# Editing a minibinder against an Acidobacteriaceae monooxygenase family protein

The target is an antibiotic biosynthesis monooxygenase family protein from Acidobacteriaceae.

Target sequence: MRKTESSESNALVNALQYRLSSRREMMVGTLAAMVGLRYAKGETPVSNRLTLVVRFRIPESQKSEFLGKLREVFTHIVKESTFIEASLVQDMRDPESILNYEVWDESPESFMKAQMTKPYRAAFEKMIVDLKIERTPAWYSTIDDWKRA

Its site combines helical residues, including M112, M116 and V129, with a strand carrying R135, P137 and W139. The binder, 74 residues long, met this surface largely through its second helix.

Starting binder: SDDEDDDEEEEEMLADLRQALRIFHTAIGEDPDAPISGMDEGEVYAFYFLLSFLFPSNEEADAHYDLFLRLRAQ

In silico complex, binder last:
Amino acid sequence: MRKTESSESNALVNALQYRLSSRREMMVGTLAAMVGLRYAKGETPVSNRLTLVVRFRIPESQKSEFLGKLREVFTHIVKESTFIEASLVQDMRDPESILNYEVWDESPESFMKAQMTKPYRAAFEKMIVDLKIERTPAWYSTIDDWKRA
Amino acid sequence: SDDEDDDEEEEEMLADLRQALRIFHTAIGEDPDAPISGMDEGEVYAFYFLLSFLFPSNEEADAHYDLFLRLRAQ
Repeated sequence: MRKTESSESNALVNALQYRLSSRREMMVGTLAAMVGLRYAKGETPVSNRLTLVVRFRIPESQKSEFLGKLREVFTHIVKESTFIEASLVQDMRDPESILNYEVWDESPESFMKAQMTKPYRAAFEKMIVDLKIERTPAWYSTIDDWKRA
Repeated sequence: SDDEDDDEEEEEMLADLRQALRIFHTAIGEDPDAPISGMDEGEVYAFYFLLSFLFPSNEEADAHYDLFLRLRAQ
């Protein structure tokens, strides 16, 4: 019952550590999600599908260069054995809002190691850095999947 | 603001950056404490992509990427 004392006995130190732990806990939670997906399913998960959604905010003046470089990346991506499908779409009410939807047959960990490091992505990534393009990526696992019959 | 506040903020950013690097190296199957001097161009950009997941805004992700580049240049 009294194996672990309350941390209130060191309130000031705990308050500082709590703030740092909250940020590190968020980062650890991200790592656990990436590792946990692979680890929880063990060696051969039935659904190893990864849905990557990346939202971009692209001013009209940058759109031609952005699309050109992204399309060049897709000329290579479609050849990857783990690539399943992608759609590049624009918000009908906000033409600066572009969404890239990709589905891959690999874990987030494998995608980061094998795909995000590919040299053919370098020009696109340099453009993102140089132009400070806003992007908001998110990972999803598949719950259900429907295709036209 | 004064040097004291800047130093403390930078130390917090460094701690967060070190944790982001541990997450990255673990994710790609490397030693969590692998030196940043060994990262090639592809790995640097993959790490930058990961920062967009780890931080709540592009401003924060970019700030940590800038700090990473400064450390890498040393």

All structures and binding changes here were computed, and none was checked by experiment. Each variant was compared with the template, the best design up to that point.

## A15V and Y48N

With A15V and Y48N, the modelled complex seemed more tightly bound. Binder Y48 had rested against target V129, whereas the smaller asparagine only grazed V129 and R135. In the first helix, V15 made no lasting contact. Shedding a bulky ring may have let the binder settle, since its pose shifted, but neither edit was tested alone. Both entered the template.

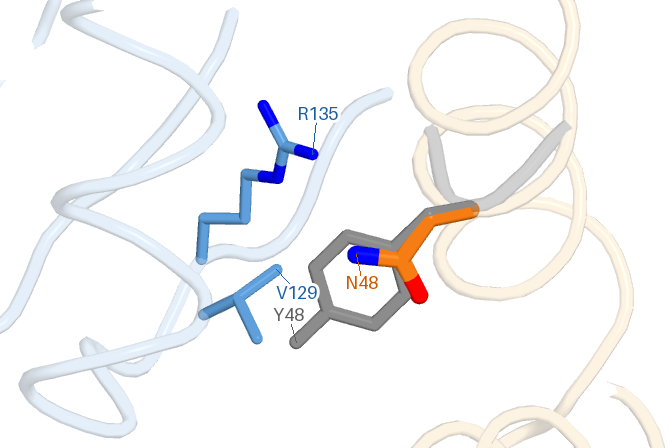
Y48N near target V129 and R135, with the old side chain gray, the new one orange and target residues blue. Throughout, dashed lines are the polar contacts of just the one model drawn; a bond that most other predictions lack is treated as absent in the text.

## H25N, G42N and S52Q

With these edits, predicted affinity rose. Binder S52 had touched target P137; the longer glutamine kept that contact and hydrogen-bonded to R135. Binder N42 lay against target T117 and P119, where glycine had made only glancing contact, while position 25 stayed uninvolved. The added reach at 42 and 52 plausibly helped, and all three edits were kept.

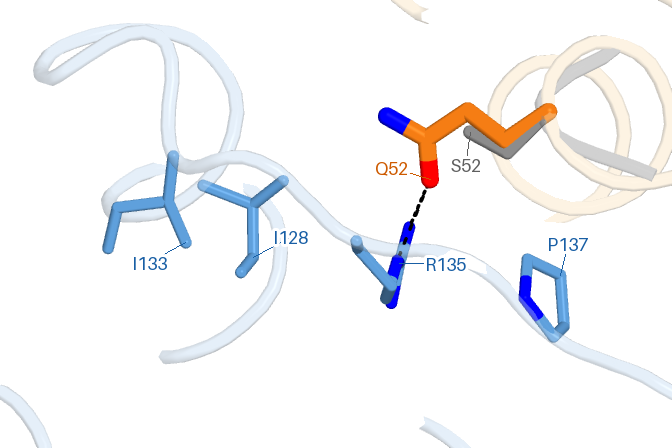
S52Q beside target R135 and P137.

## N48D

With N48D in place, predicted binding was weaker than for the template. The binder's aspartate formed a salt bridge with target R135 but also sat near target E125. Repulsion from that glutamate may have outweighed the new pairing, so neutral N48 stayed.

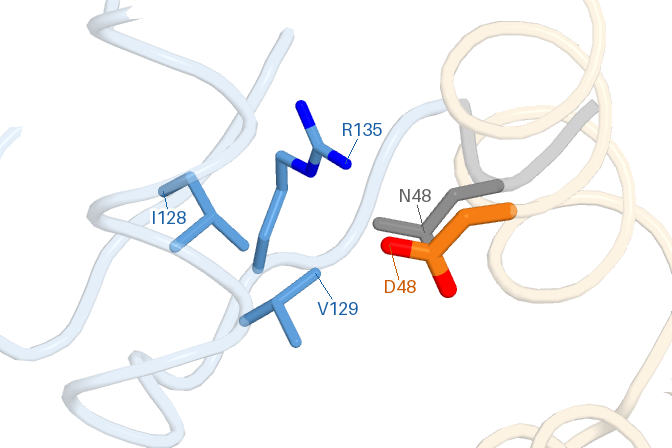
N48D near target I128, V129 and R135.

## A46V and L54S

The predicted interface with A46V and L54S was far worse, and the binder could not be placed reliably. Binder A46 had sat against target M116, while L54 only brushed target M27. A branched valine may not fit the alanine's space, though losing the leucine could also have mattered.

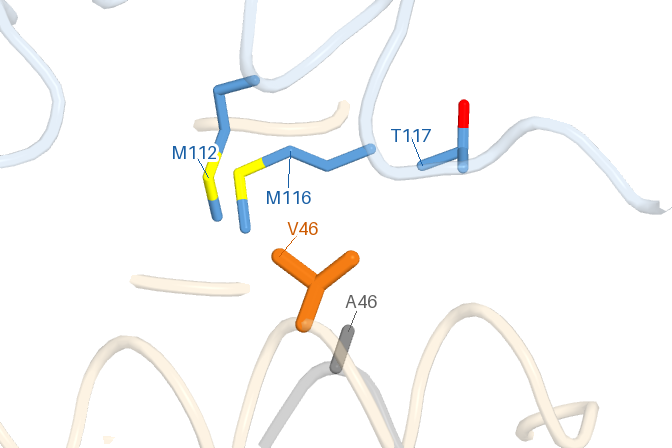
A46V beside target M112, M116 and T117.

## Y45K and P56D

Y45K and P56D greatly diminished predicted binding. Binder Y45 had stretched along target A122, E125, K126 and V129, but lysine reached only A122 and E125. Binder D56 lost the proline's contact with target R23, and binder Y65 left target V129. A flexible, charged chain probably replaced the broad ring poorly.

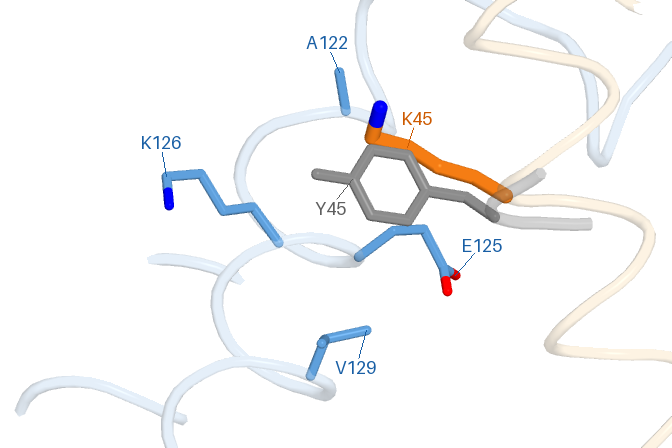
Y45K with target A122, E125, K126 and V129.

## I28K and A46K

With I28K and A46K, the modelled complex seemed far more loosely bound, with no dependable binding arrangement. Binder I28 had contacted target M112 and K113, and binder A46 had met target M116. Either lysine could have been responsible, since both put a positive charge where a nonpolar side chain had met methionine.

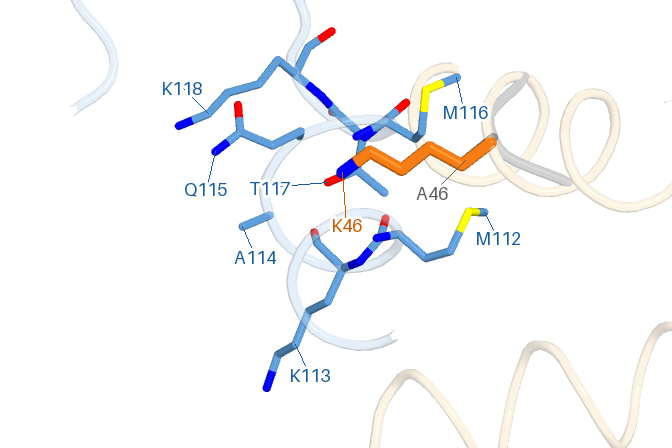
A46K, laid onto the template's pose, near target M112, M116 and T117.

## I23L, F49Y and Q52D

With this trio, predicted affinity fell. Binder Y49 gained target W139 but lost the phenylalanine's contact with target L52, perhaps because a hydroxyl suits that greasy spot poorly. Binder D52 traded a hydrogen bond to target R135 for a salt bridge, and binder L23 added target T30 and M34. These gains evidently did not compensate, and binder I28 also slipped off target M112.

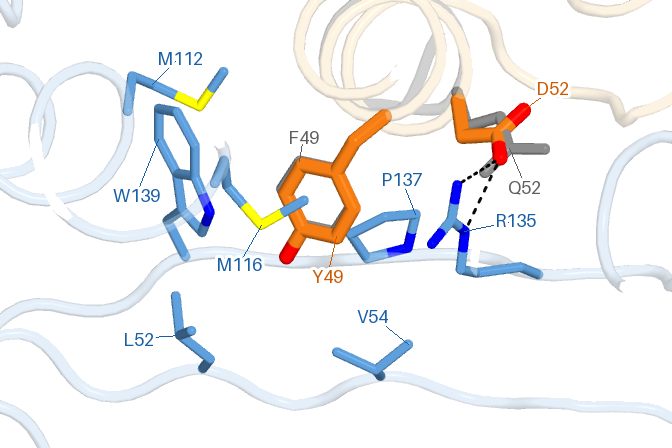
F49Y and Q52D with target L52, R135, P137 and W139.

## E43W

With E43W in place, predicted binding was weaker. The tryptophan leaned on target T117, which the glutamate had hardly reached. Elsewhere, binder I28 lost target M112 and binder Y45 lost target V129, so the large ring may have gained a peripheral contact at the expense of more useful ones.

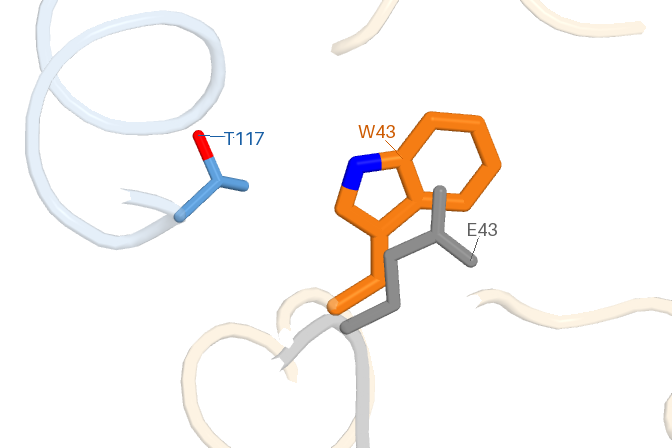
E43W beside target T117.

## F53S

The predicted interface with F53S was better than the template's. Binder F53 had covered target P137, A138 and W139; serine touched only W139, but hydrogen-bonded to it. The pose shifted, and binder L50 took over target M112 from F49. A small polar group apparently suited this strand position better than a ring, and the edit joined the template.

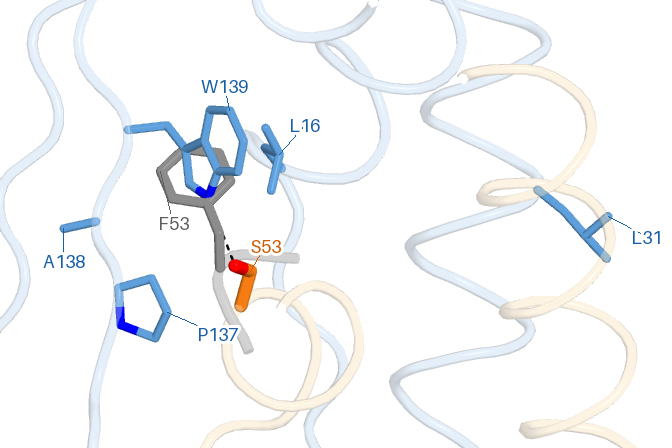
F53S near target P137, A138 and W139.

## P56I

P56I left predicted binding essentially unaffected. In this template, the binder's loop proline had no persistent partner. Isoleucine reached target M26 as the pose shifted, but that contact seemed to add little, and proline stayed.

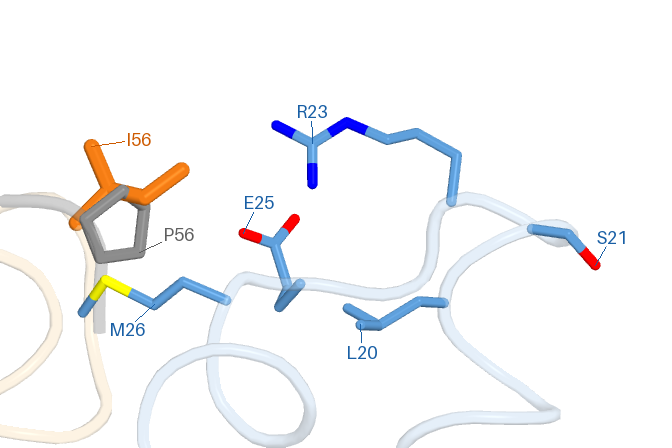
P56I near target R23 and M26.

## Q19K, F24L and N58D

With these edits, the modelled complex seemed more loosely bound. In the binder's third helix, N58 had hydrogen-bonded to the backbone of target R135. Aspartate, which lacks the amide donor, lost that bond and put a negative charge beside target E134. Binder L24 scarcely reached target M112, which phenylalanine had covered, and position 19 remained uninvolved. Either loss could explain the decline.

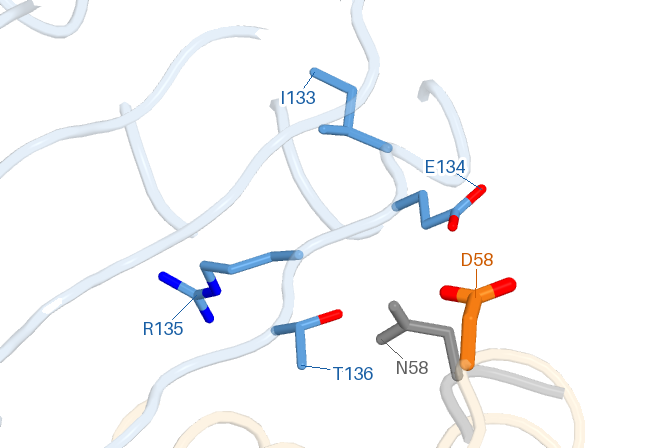
N58D beside target E134 and R135.

## D16Y

With D16Y, predicted affinity stayed about where it was. Binder D16 had only skimmed target R23, whereas tyrosine hydrogen-bonded to its backbone and lay against target R24 and M27. Binder Y45 lost target V129, possibly cancelling the gain. The template was unchanged.

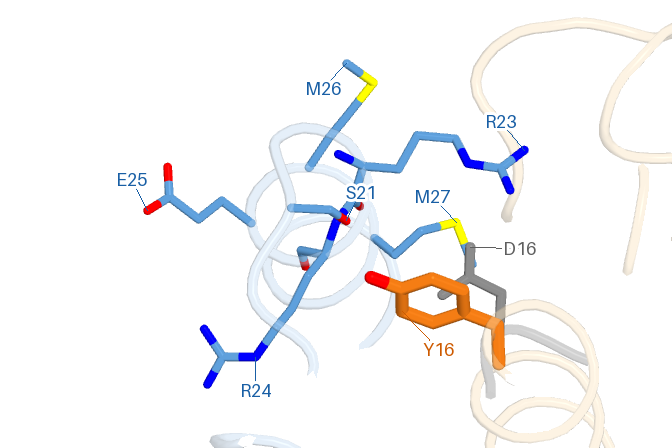
D16Y with target R23, R24 and M27.

## Y45I, S53I and E60L

With all three in place, predicted binding was much weaker. Binder I45, like the earlier lysine, missed target K126 and V129, suggesting that hydrophobicity cannot replace the tyrosine's reach. Binder I53 regained target P137 and A138 but gave up the hydrogen bond to W139. Position 60 made no lasting contact either way. The damage cannot be assigned to one edit.

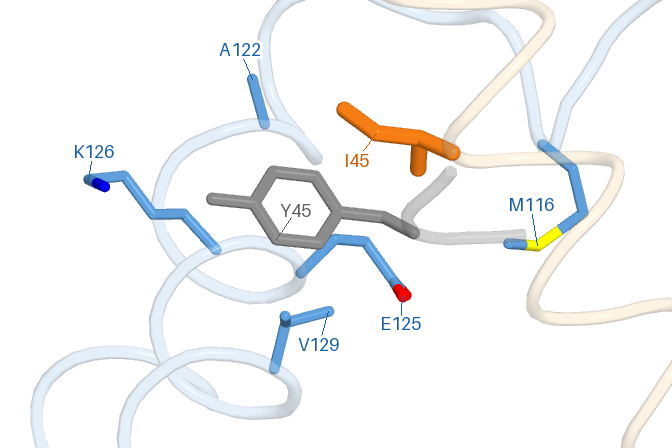
Y45I with target A122, E125, K126 and V129.

## E12G, I28V and F49K

The predicted interface for this variant was far worse, and its placement was uncertain. Binder F49 had nestled among target L52, V54, M116, R135, P137 and W139. Burying a lysine in that mostly nonpolar pocket, beside an arginine, is the likeliest problem. However, I28V also shortened a side chain touching target M112 and K113, and E12G, though away from the interface, could have loosened the first helix.

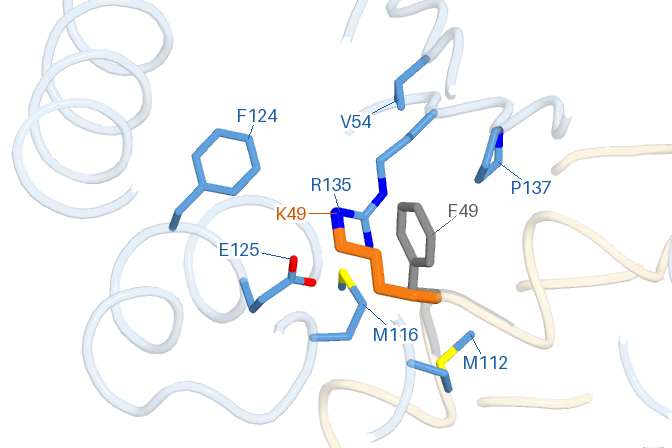
F49K, laid onto the template's pose, among target V54, M116, R135 and P137.

## A27H, G29F and N42V

Together, these edits diminished predicted binding. Binder V42 kept target T117 but lost the asparagine's contact with P119. Binder H27 met target E109 more firmly than alanine had, and F29 found no partner. As the pose shifted, binder E30 gained a salt bridge with target K113. The mixed contact changes offer no clear explanation.

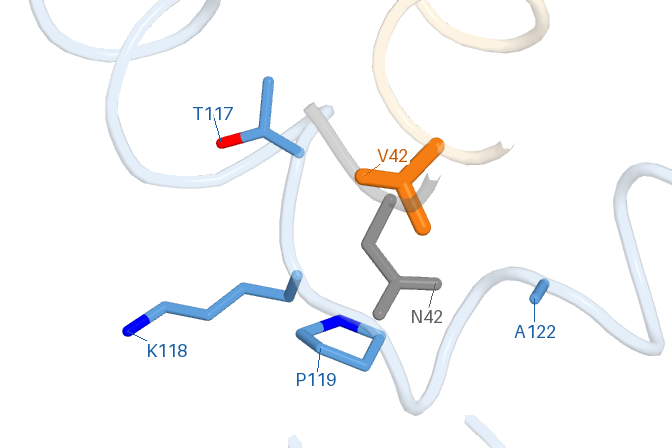
N42V near target T117 and P119.

## P56S

With P56S, the modelled complex seemed just as tightly bound. Neither proline nor serine held a lasting contact, which fits the tolerance this binder loop position showed for isoleucine. Proline was retained.

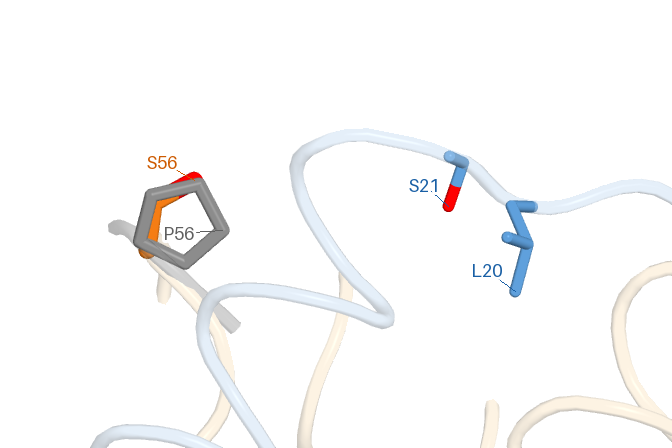
P56S near target L20 and S21.

## L50M, L54P and P56A

With these edits, predicted affinity fell sharply. Binder M50 kept the leucine's contact with target M112, and position 56 remained free. Binder P54 touched target M27 and A138, where leucine had no regular partner, but its neighbour S53 stopped resting against target W139. Proline cannot donate a backbone hydrogen bond, so it may have distorted the end of the second helix.

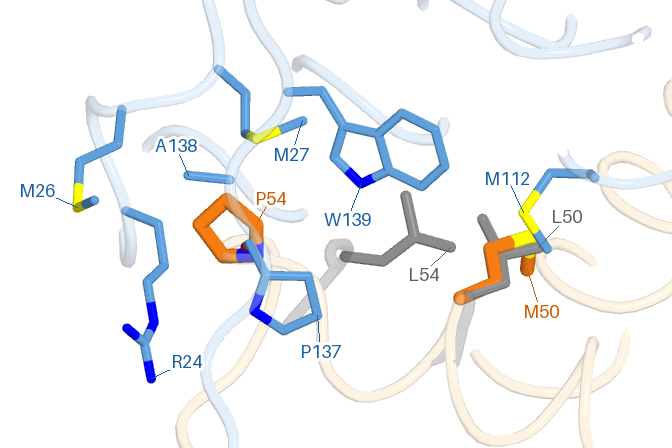
L54P and L50M with target M27, M112 and A138.

## What this target wants from a binder

The best design carried A15V, H25N, G42N, Y48N, S52Q and F53S. Its predicted binding was far better than the starting binder's, with a confidently modelled interface.

Final binder: SDDEDDDEEEEEMLVDLRQALRIFNTAIGEDPDAPISGMDENEVYAFNFLLQSLFPSNEEADAHYDLFLRLRAQ

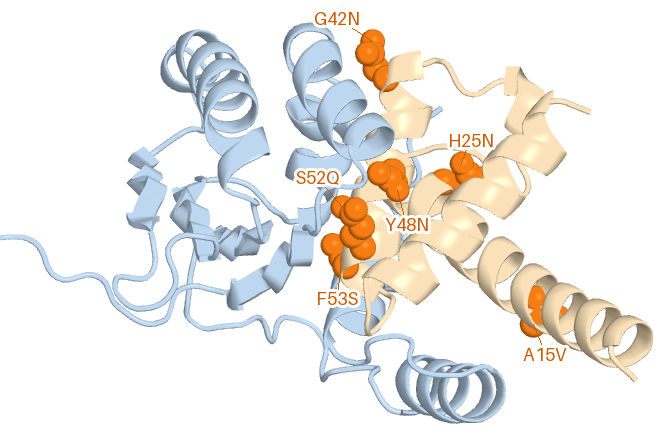
The final complex, with the target pale blue, the binder pale orange and side chains that differ from the start as orange spheres.

The predictions favor a nonpolar centre, with binder F49 in the pocket around target L52, V54 and P137, and a small A46 against target M116. Binder F24, I28 and L50 cover target M112, while the long ring of Y45 spans the target helix from A122 to V129. Most of this evidence came from combined edits, so individual contributions remain inferred.

Around that centre, the predictions favor neutral polar side chains. Binder Q52 and N58 hydrogen-bond to target R135, N42 meets target T117 and P119, and S53 bonds to target W139. Only the serine improved predicted binding as a lone edit.

They disfavor lysine in the centre, aspartate near target E125 or E134, tryptophan at binder position 43 and probably proline at binder position 54. Extra contacts from binder positions 16 and 56 brought no predicted benefit.